User: What surface does this nanobody cover on its target, a SinR family protein from Alcaligenaceae?

Target: MKVLITYDRRLLGTRFTKLKQRIDEHFPSRWHCYDSSYIVSTDLGVTQVRELLLPALDTNDSLLVIELGNKWAGIGLSEKNRSWLDLD

Starting nanobody: QVQLVESGGGLVQAGGSLRLSCAASGYDSSKNTMGWFRQAPGKEREGVAAMTKSDDFTLYADSVKGRFTISRDKGKNTVYLQMDSLKPEDTATYYCAALRQISLRDRAEHWGQGTQVTVSS

Modelled complex:
Amino acid sequence: MKVLITYDRRLLGTRFTKLKQRIDEHFPSRWHCYDSSYIVSTDLGVTQVRELLLPALDTNDSLLVIELGNKWAGIGLSEKNRSWLDLD
Amino acid sequence: QVQLVESGGGLVQAGGSLRLSCAASGYDSSKNTMGWFRQAPGKEREGVAAMTKSDDFTLYADSVKGRFTISRDKGKNTVYLQMDSLKPEDTATYYCAALRQISLRDRAEHWGQGTQVTVSS
């Protein structure tokens, strides 16, 4: 399934590098979209994704994880990203 | 060539304990996500436990949570499954696996040959 990971990049500051590295390391099927979000393909539930990412965060950081359905609509997406979004 | 070799299986009475080992060669298990799977006769193989390469995130099947513990010794390139409070339902062939990502449902890149665990009542 696909899961949205969203955060405020400005508030993370230098910890964004750690968060990015951790997402890249554990979610090989992923898309870093719109600076403040990733979409990942995973078998983990949203609570497990949040727990996996906690070591890259400080107690004052904010992060939201949402399970996505399979319907989407977009403008200005590359063919690669449109194709990736349609993969189950 | 990658090899994963399980050991430590055997016959044990219900309530007993076993520790399985998975020795890796041709593969650095400390830099990869690793897991344990099991298959009872006539059943599909199921994920039992998995851990990320950083050792700071683990998954367990609900049926083994609180009884089984995955760990590794990076210096020995070995992954362990400590199995406590064993039940007859835990009887299966246990497989070590190298995973692309953390999951109990993901398909492994590499499998060991398996070690038999039999729990008698």
């Amino acid at each position: 399934m696909k899961v949205l990971i969203t955060y405020d990049r400005r508030l993370l500051g230098t910890r964004f590098t750690k968060l990015k590295q951790r997402i890249d390391e554990h979610f090989p099927s992923r898309w870093h979209c719109y600076d403040s979000s990733y979409i990942v393909s995973t078998d983990l539930g949203v609570t497990q994704v949040r727990e996996l990412l906690l070591p890259a965060l400080d107690t004052n950081d904010s992060l939201l994880v949402i399970e996505l359905g399979n319907k989407w609509a977009g403008i200005g997406l590359s063919e690669k990203n449109r194709s990736w979004l349609d993969l189950d | 060539q990658v090899q994963l070799v399980e050991s430590g299986g055997g016959l044990v009475q219900a309530g007993g304990s076993l520790r399985l080992s998975c020795a890796a060669s041709g593969y650095d298990s400390s830099k990869n996500t690793m897991g344990w799977f099991r298959q009872a006769p006539g059943k599909e193989r199921e994920g039992v436990a998995a851990m990320t390469k950083s050792d700071d995130f683990t998954l367990y099947a609900d049926s083994v949570k609180g009884r089984f513990t995955i760990s590794r010794d990076k210096g020995k390139n070995t992954v362990y499954l400590q199995m406590d409070s064993l039940k007859p339902e835990d009887t299966a062939t246990y497989y070590c696996a190298a995973l692309r990502q953390i999951s109990l449902r993901d398909r492994a890149e590499h499998w060991g040959q398996g070690t038999q665990v039999t729990v008698s009542s």

Expert: Its CDR2 and CDR3 loops cover helical target residues Arg22, Glu25, His26, Gln48, Glu51 and Leu52, plus loop residues Pro28, Asp43 and Leu44. Numbering is sequential along each chain, not an antibody scheme. All structures and outcomes here are computed by comparing predicted interfaces, not measured.

User: Is T52I+R105K predicted to bind more strongly or more weakly than the start?

Expert: More strongly, making it the best design so far. In CDR2, Ile52 lies against target His26 as threonine did, but is more hydrophobic. In CDR3, Lys105 keeps arginine's contact with target Asp43 and adds a salt bridge. Either mutation could be responsible.

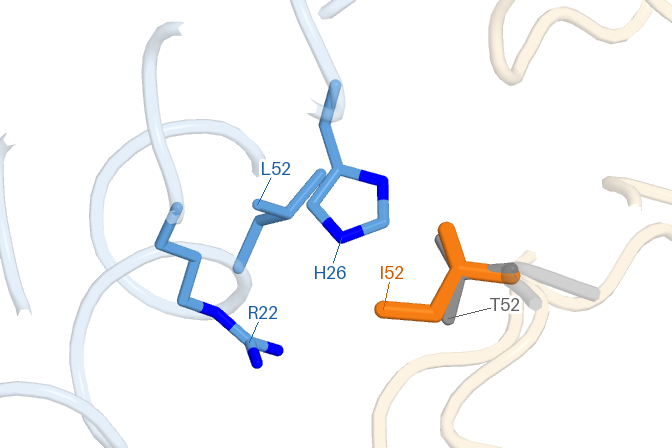
T52I near target Arg22, His26 and Leu52, with the old side chain gray, the new orange and the target blue. Only one of the repeated predictions is pictured each time, with dashes for its possible hydrogen bonds; the text goes by what most predictions agree on, which may be fewer bonds.

User: If we add F57H+R100E, does the modelled hold change?

Expert: Yes, it weakens greatly, leaving no reliable pose. Binder Phe57 rested against target Gln48, Glu51 and Leu52, and binder Arg100 against target Pro28. A more polar ring may pack poorly, though the charge reversal could also hurt.

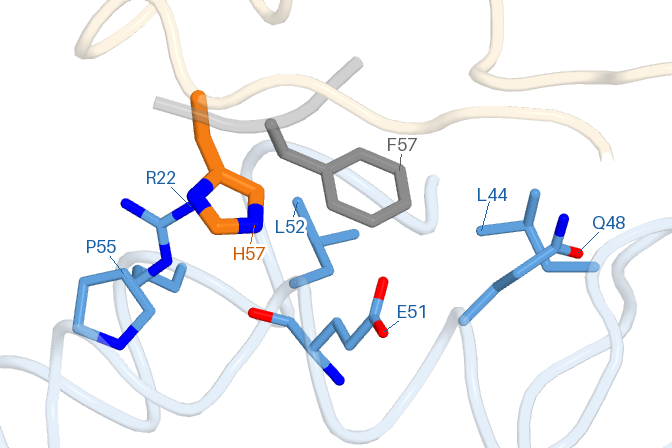
F57H with target Gln48, Glu51 and Leu52.

User: Is K53Y+Q101Y predicted to bind worse than the best design so far?

Expert: Yes, worse. Tyr101 adds target His26 to its Pro28 contact, but uncharged Tyr53 loses lysine's salt bridge to target Glu25. Binder Asp55 takes over target Arg22 from Asp56, and binder Ile102 leaves target Leu44, suggesting that the bulky rings disturb their neighbours.

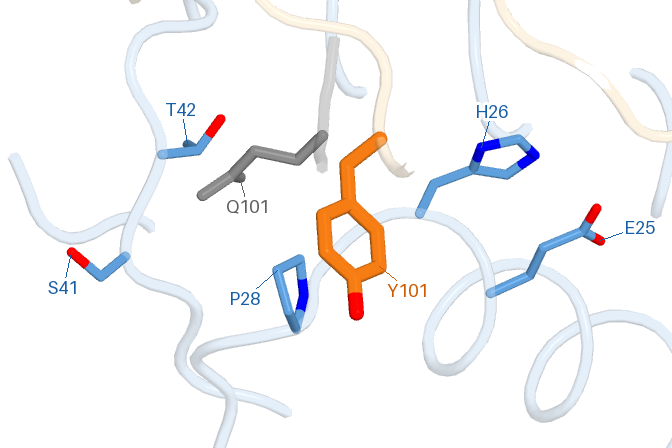
Q101Y with target His26 and Pro28.

User: How does F57L+R100K affect predicted recognition?

Expert: It suffers badly, and no dependable pose emerges. Lysine keeps the charge beside target Pro28, while leucine lacks phenylalanine's broad face for the target helix, making it the likelier cause.

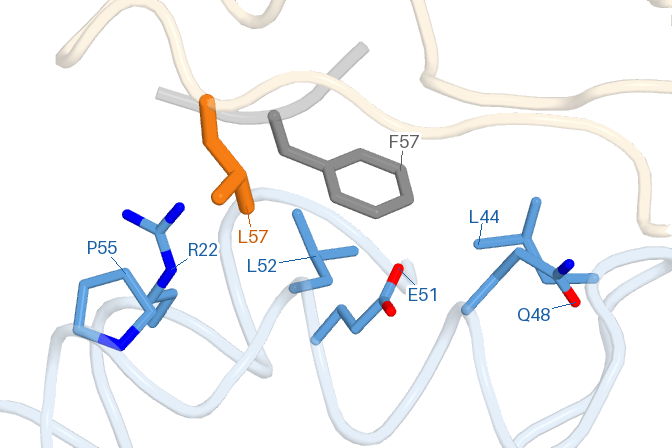
F57L with target Gln48, Glu51 and Leu52.

User: Is F57L+I102V expected to be a stronger or weaker binder?

Expert: Far weaker, again without a trustworthy pose. Valine shortens the side chain touching target Leu44, but the recurrence of F57L points toward the missing ring.

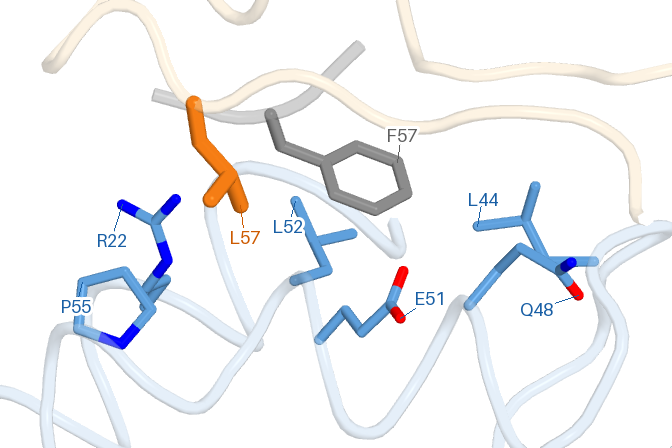
F57L with target Leu44, Gln48 and Leu52.

User: Does S54G+L59S+R100S change the predicted grip?

Expert: Yes, it loosens sharply, and the placement becomes uncertain. Binder Ser54 only grazed target Arg22 and His26, whereas Leu59 lay against target Leu44 and Gln48, and Arg100 against target Pro28. Small serines probably cannot replace that packing.

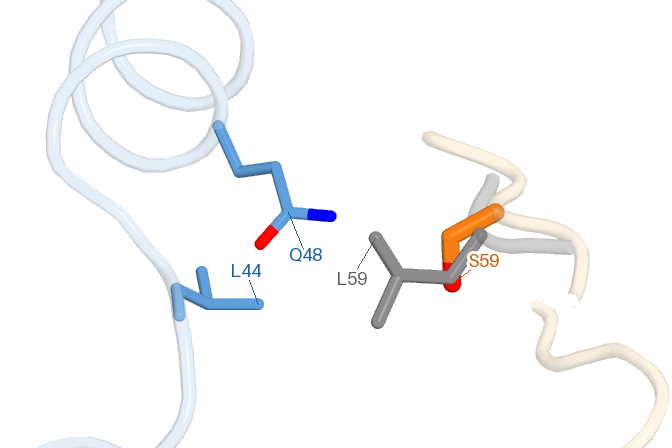
L59S, laid onto the earlier design's pose, with target Leu44 and Gln48.

User: Is D56L+S103P worse in the predictions?

Expert: Yes, far worse, with no credible pose. Binder Asp56 formed a salt bridge with target Arg22 and touched Pro55, while binder Ser103 hydrogen-bonded to target Asp43. Leucine has no charge and proline no hydrogen-bond donor, so either loss may matter.

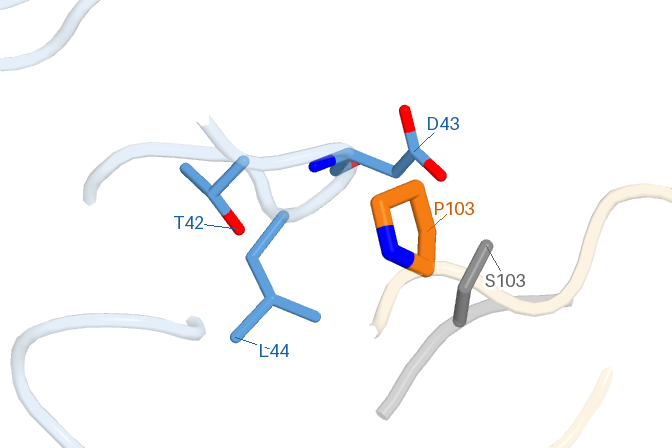
S103P, laid onto the earlier design's pose, with target Thr42, Asp43 and Leu44.

User: What does I52S+Q101F do to modelled recognition?

Expert: It suffers. Small Ser52 only brushes target His26, and Phe101 touches target Pro28 just as glutamine did. Binder Ser54 gains a hydrogen bond to His26, but Lys53 loses its bridge to target Glu25 and Asp56 leaves target Pro55. Reduced packing on His26 may unsettle CDR2.

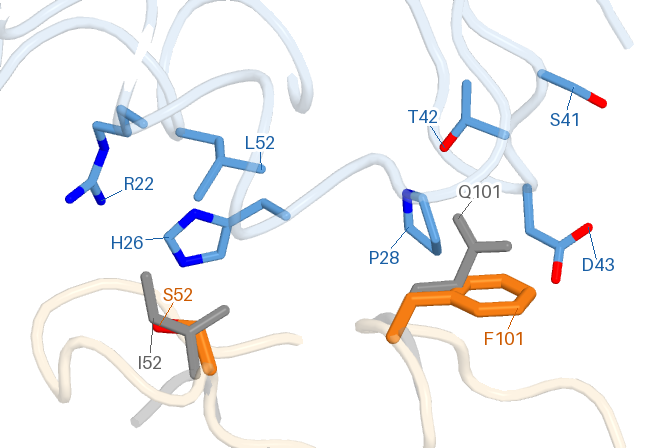
I52S+Q101F with target His26 and Pro28.

User: Would F57M+K105R be predicted to bind more strongly or more weakly?

Expert: Much more weakly, with no convincing pose. The reversion removes the lysine that bridged to target Asp43. Since the starting design docks with Arg105, flexible methionine replacing the ring on the target helix seems the larger problem.

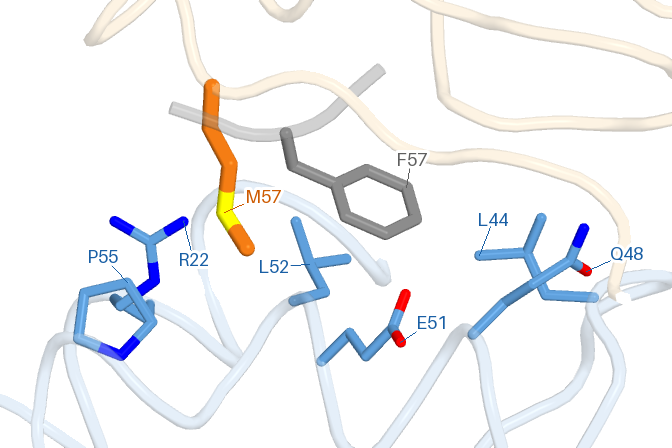
F57M with target Gln48, Glu51 and Leu52.

User: With I102L+R107L, does the computed hold differ?

Expert: Yes, it drops steeply, and the pose is unresolved. Leucine reshapes the binder's contact with target Leu44, and removing binder Arg107 sacrifices a salt bridge to target Asp43. Both shape and charge could contribute.

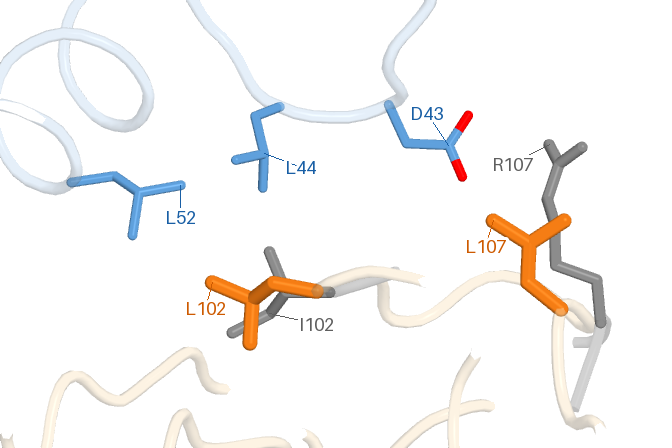
I102L+R107L with target Asp43 and Leu44.

User: Is I52L+D56R+R107N expected to bind worse?

Expert: Yes, much worse, without a reliable placement. The mutations alter the packing on target His26, put a positive charge where aspartate paired with target Arg22, and remove a partner of target Asp43. Charge mismatch is a plausible cause.

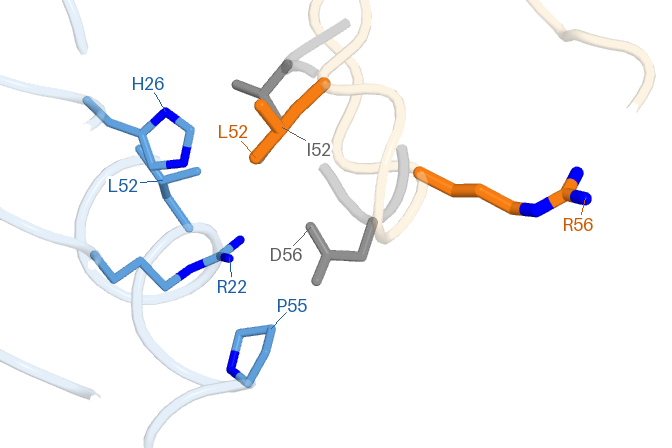
I52L+D56R with target Arg22 and His26.

User: How does predicted recognition respond to K53R+D56P+F57P?

Expert: It suffers severely, and no pose is dependable. Arginine could still pair with target Glu25, but the prolines remove both the charge facing target Arg22 and the ring on target Leu52, and may distort CDR2.

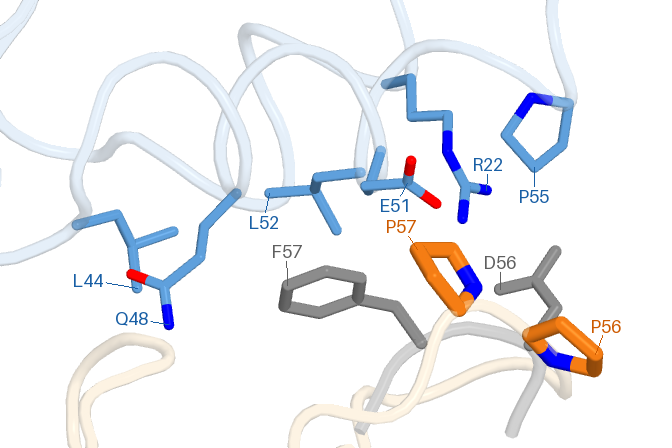
D56P+F57P with target Arg22, Gln48 and Leu52.

User: Is D56S+F57I stronger or weaker in the model?

Expert: Weaker, and the pose shifts. Ser56 loses target Arg22 and Pro55, while Ile57 moves from the target helix to Leu44. Binder Asp55 picks up target Arg22 and Leu52, and Thr58 makes a backbone hydrogen bond to target Gln48. That apparently fails to compensate, with binder Lys53 also leaving target Glu25 and Leu59 leaving Leu44.

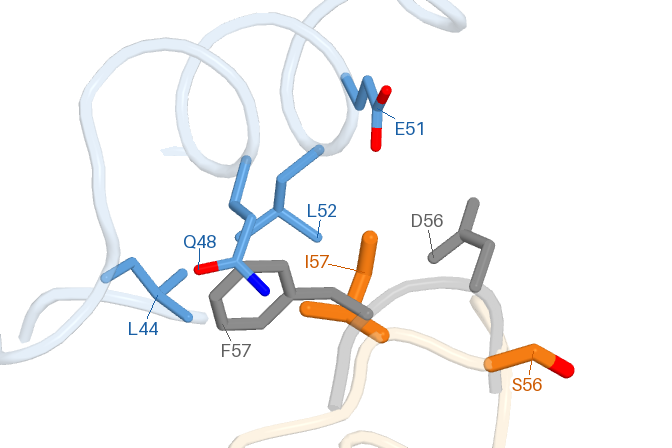
D56S+F57I, with the old binder laid onto the new pose, near target Leu44, Gln48 and Leu52.

User: Does D55G+R100K+D106P change the expected hold?

Expert: Yes, it improves, and this becomes the best design so far. Binder positions 55 and 106 have no steady target contact before or after, and Lys100 touches target Pro28 more lightly than arginine did. The contacts don't explain the gain, though loop shape or reduced negative charge might.

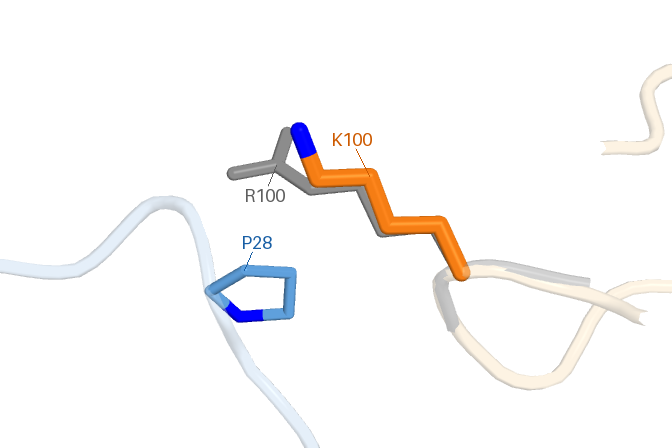
R100K with target Pro28.

User: Is I52P+K53P predicted to bind worse than that design?

Expert: Yes, worse. Pro52 still meets target His26, but Pro53 gives up the salt bridge and only grazes target Glu25. Binder Phe57 also loses target Gln48, perhaps because consecutive prolines bend the loop.

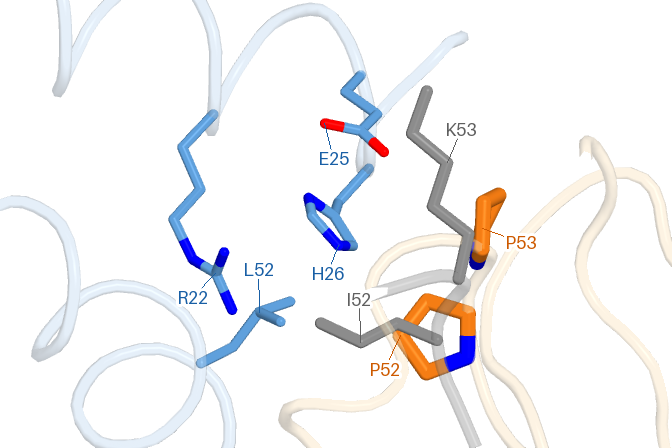
I52P+K53P with target Glu25 and His26.

User: What is the predicted effect of N32H+K53P on recognition?

Expert: It improves, so both mutations are kept. Binder position 32, in CDR1, makes no steady target contact either way. Pro53 trades the salt bridge for slight contact with target Glu25 and His26, while binder Lys100 settles against target Pro28. The bridge thus looks dispensable here, and I52P may explain the previous loss, unless His32 is compensating.

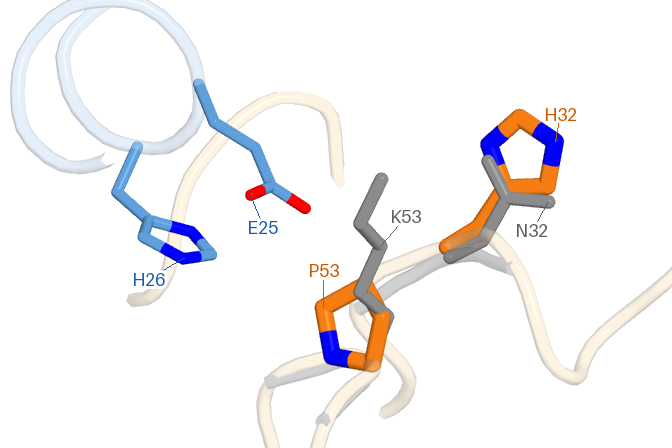
N32H+K53P with target Glu25 and His26.

User: Which design is best overall, and what does this target want?

Expert: The best carries N32H+T52I+K53P+D55G+R100K+R105K+D106P. It is predicted to bind far better than the start, with moderate confidence in its interface.

Final nanobody: QVQLVESGGGLVQAGGSLRLSCAASGYDSSKHTMGWFRQAPGKEREGVAAMIPSGDFTLYADSVKGRFTISRDKGKNTVYLQMDSLKPEDTATYYCAALKQISLKPRAEHWGQGTQVTVSS

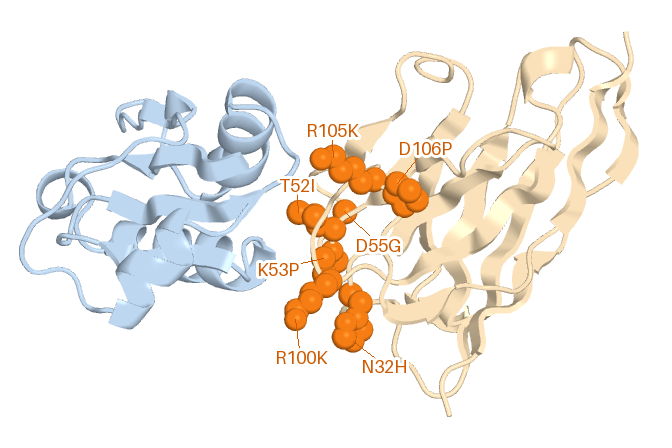
The whole final complex, with the target pale blue, the binder pale orange and side chains that differ from the start as orange spheres.

In CDR2, the predictions favor hydrophobic Ile52 against target His26 and Leu52, acidic Asp56 facing target Arg22, and aromatic Phe57 with Leu59 over the target's Leu44 and Gln48, the ring also reaching Glu51 and Leu52. In CDR3, they favor Ile102 against target Leu44, Lys100 and Gln101 beside target Pro28, and the Ser103 hydroxyl with positive Lys105 and Arg107 around target Asp43.

They disfavor replacing binder Phe57 or Asp56, shrinking Ile52 or Leu59, putting an aromatic ring at 101, and removing the partners of target Asp43. Binder positions 32, 53, 55 and 106 appear more adaptable. Because every variant combines mutations, these preferences for single positions remain inferences.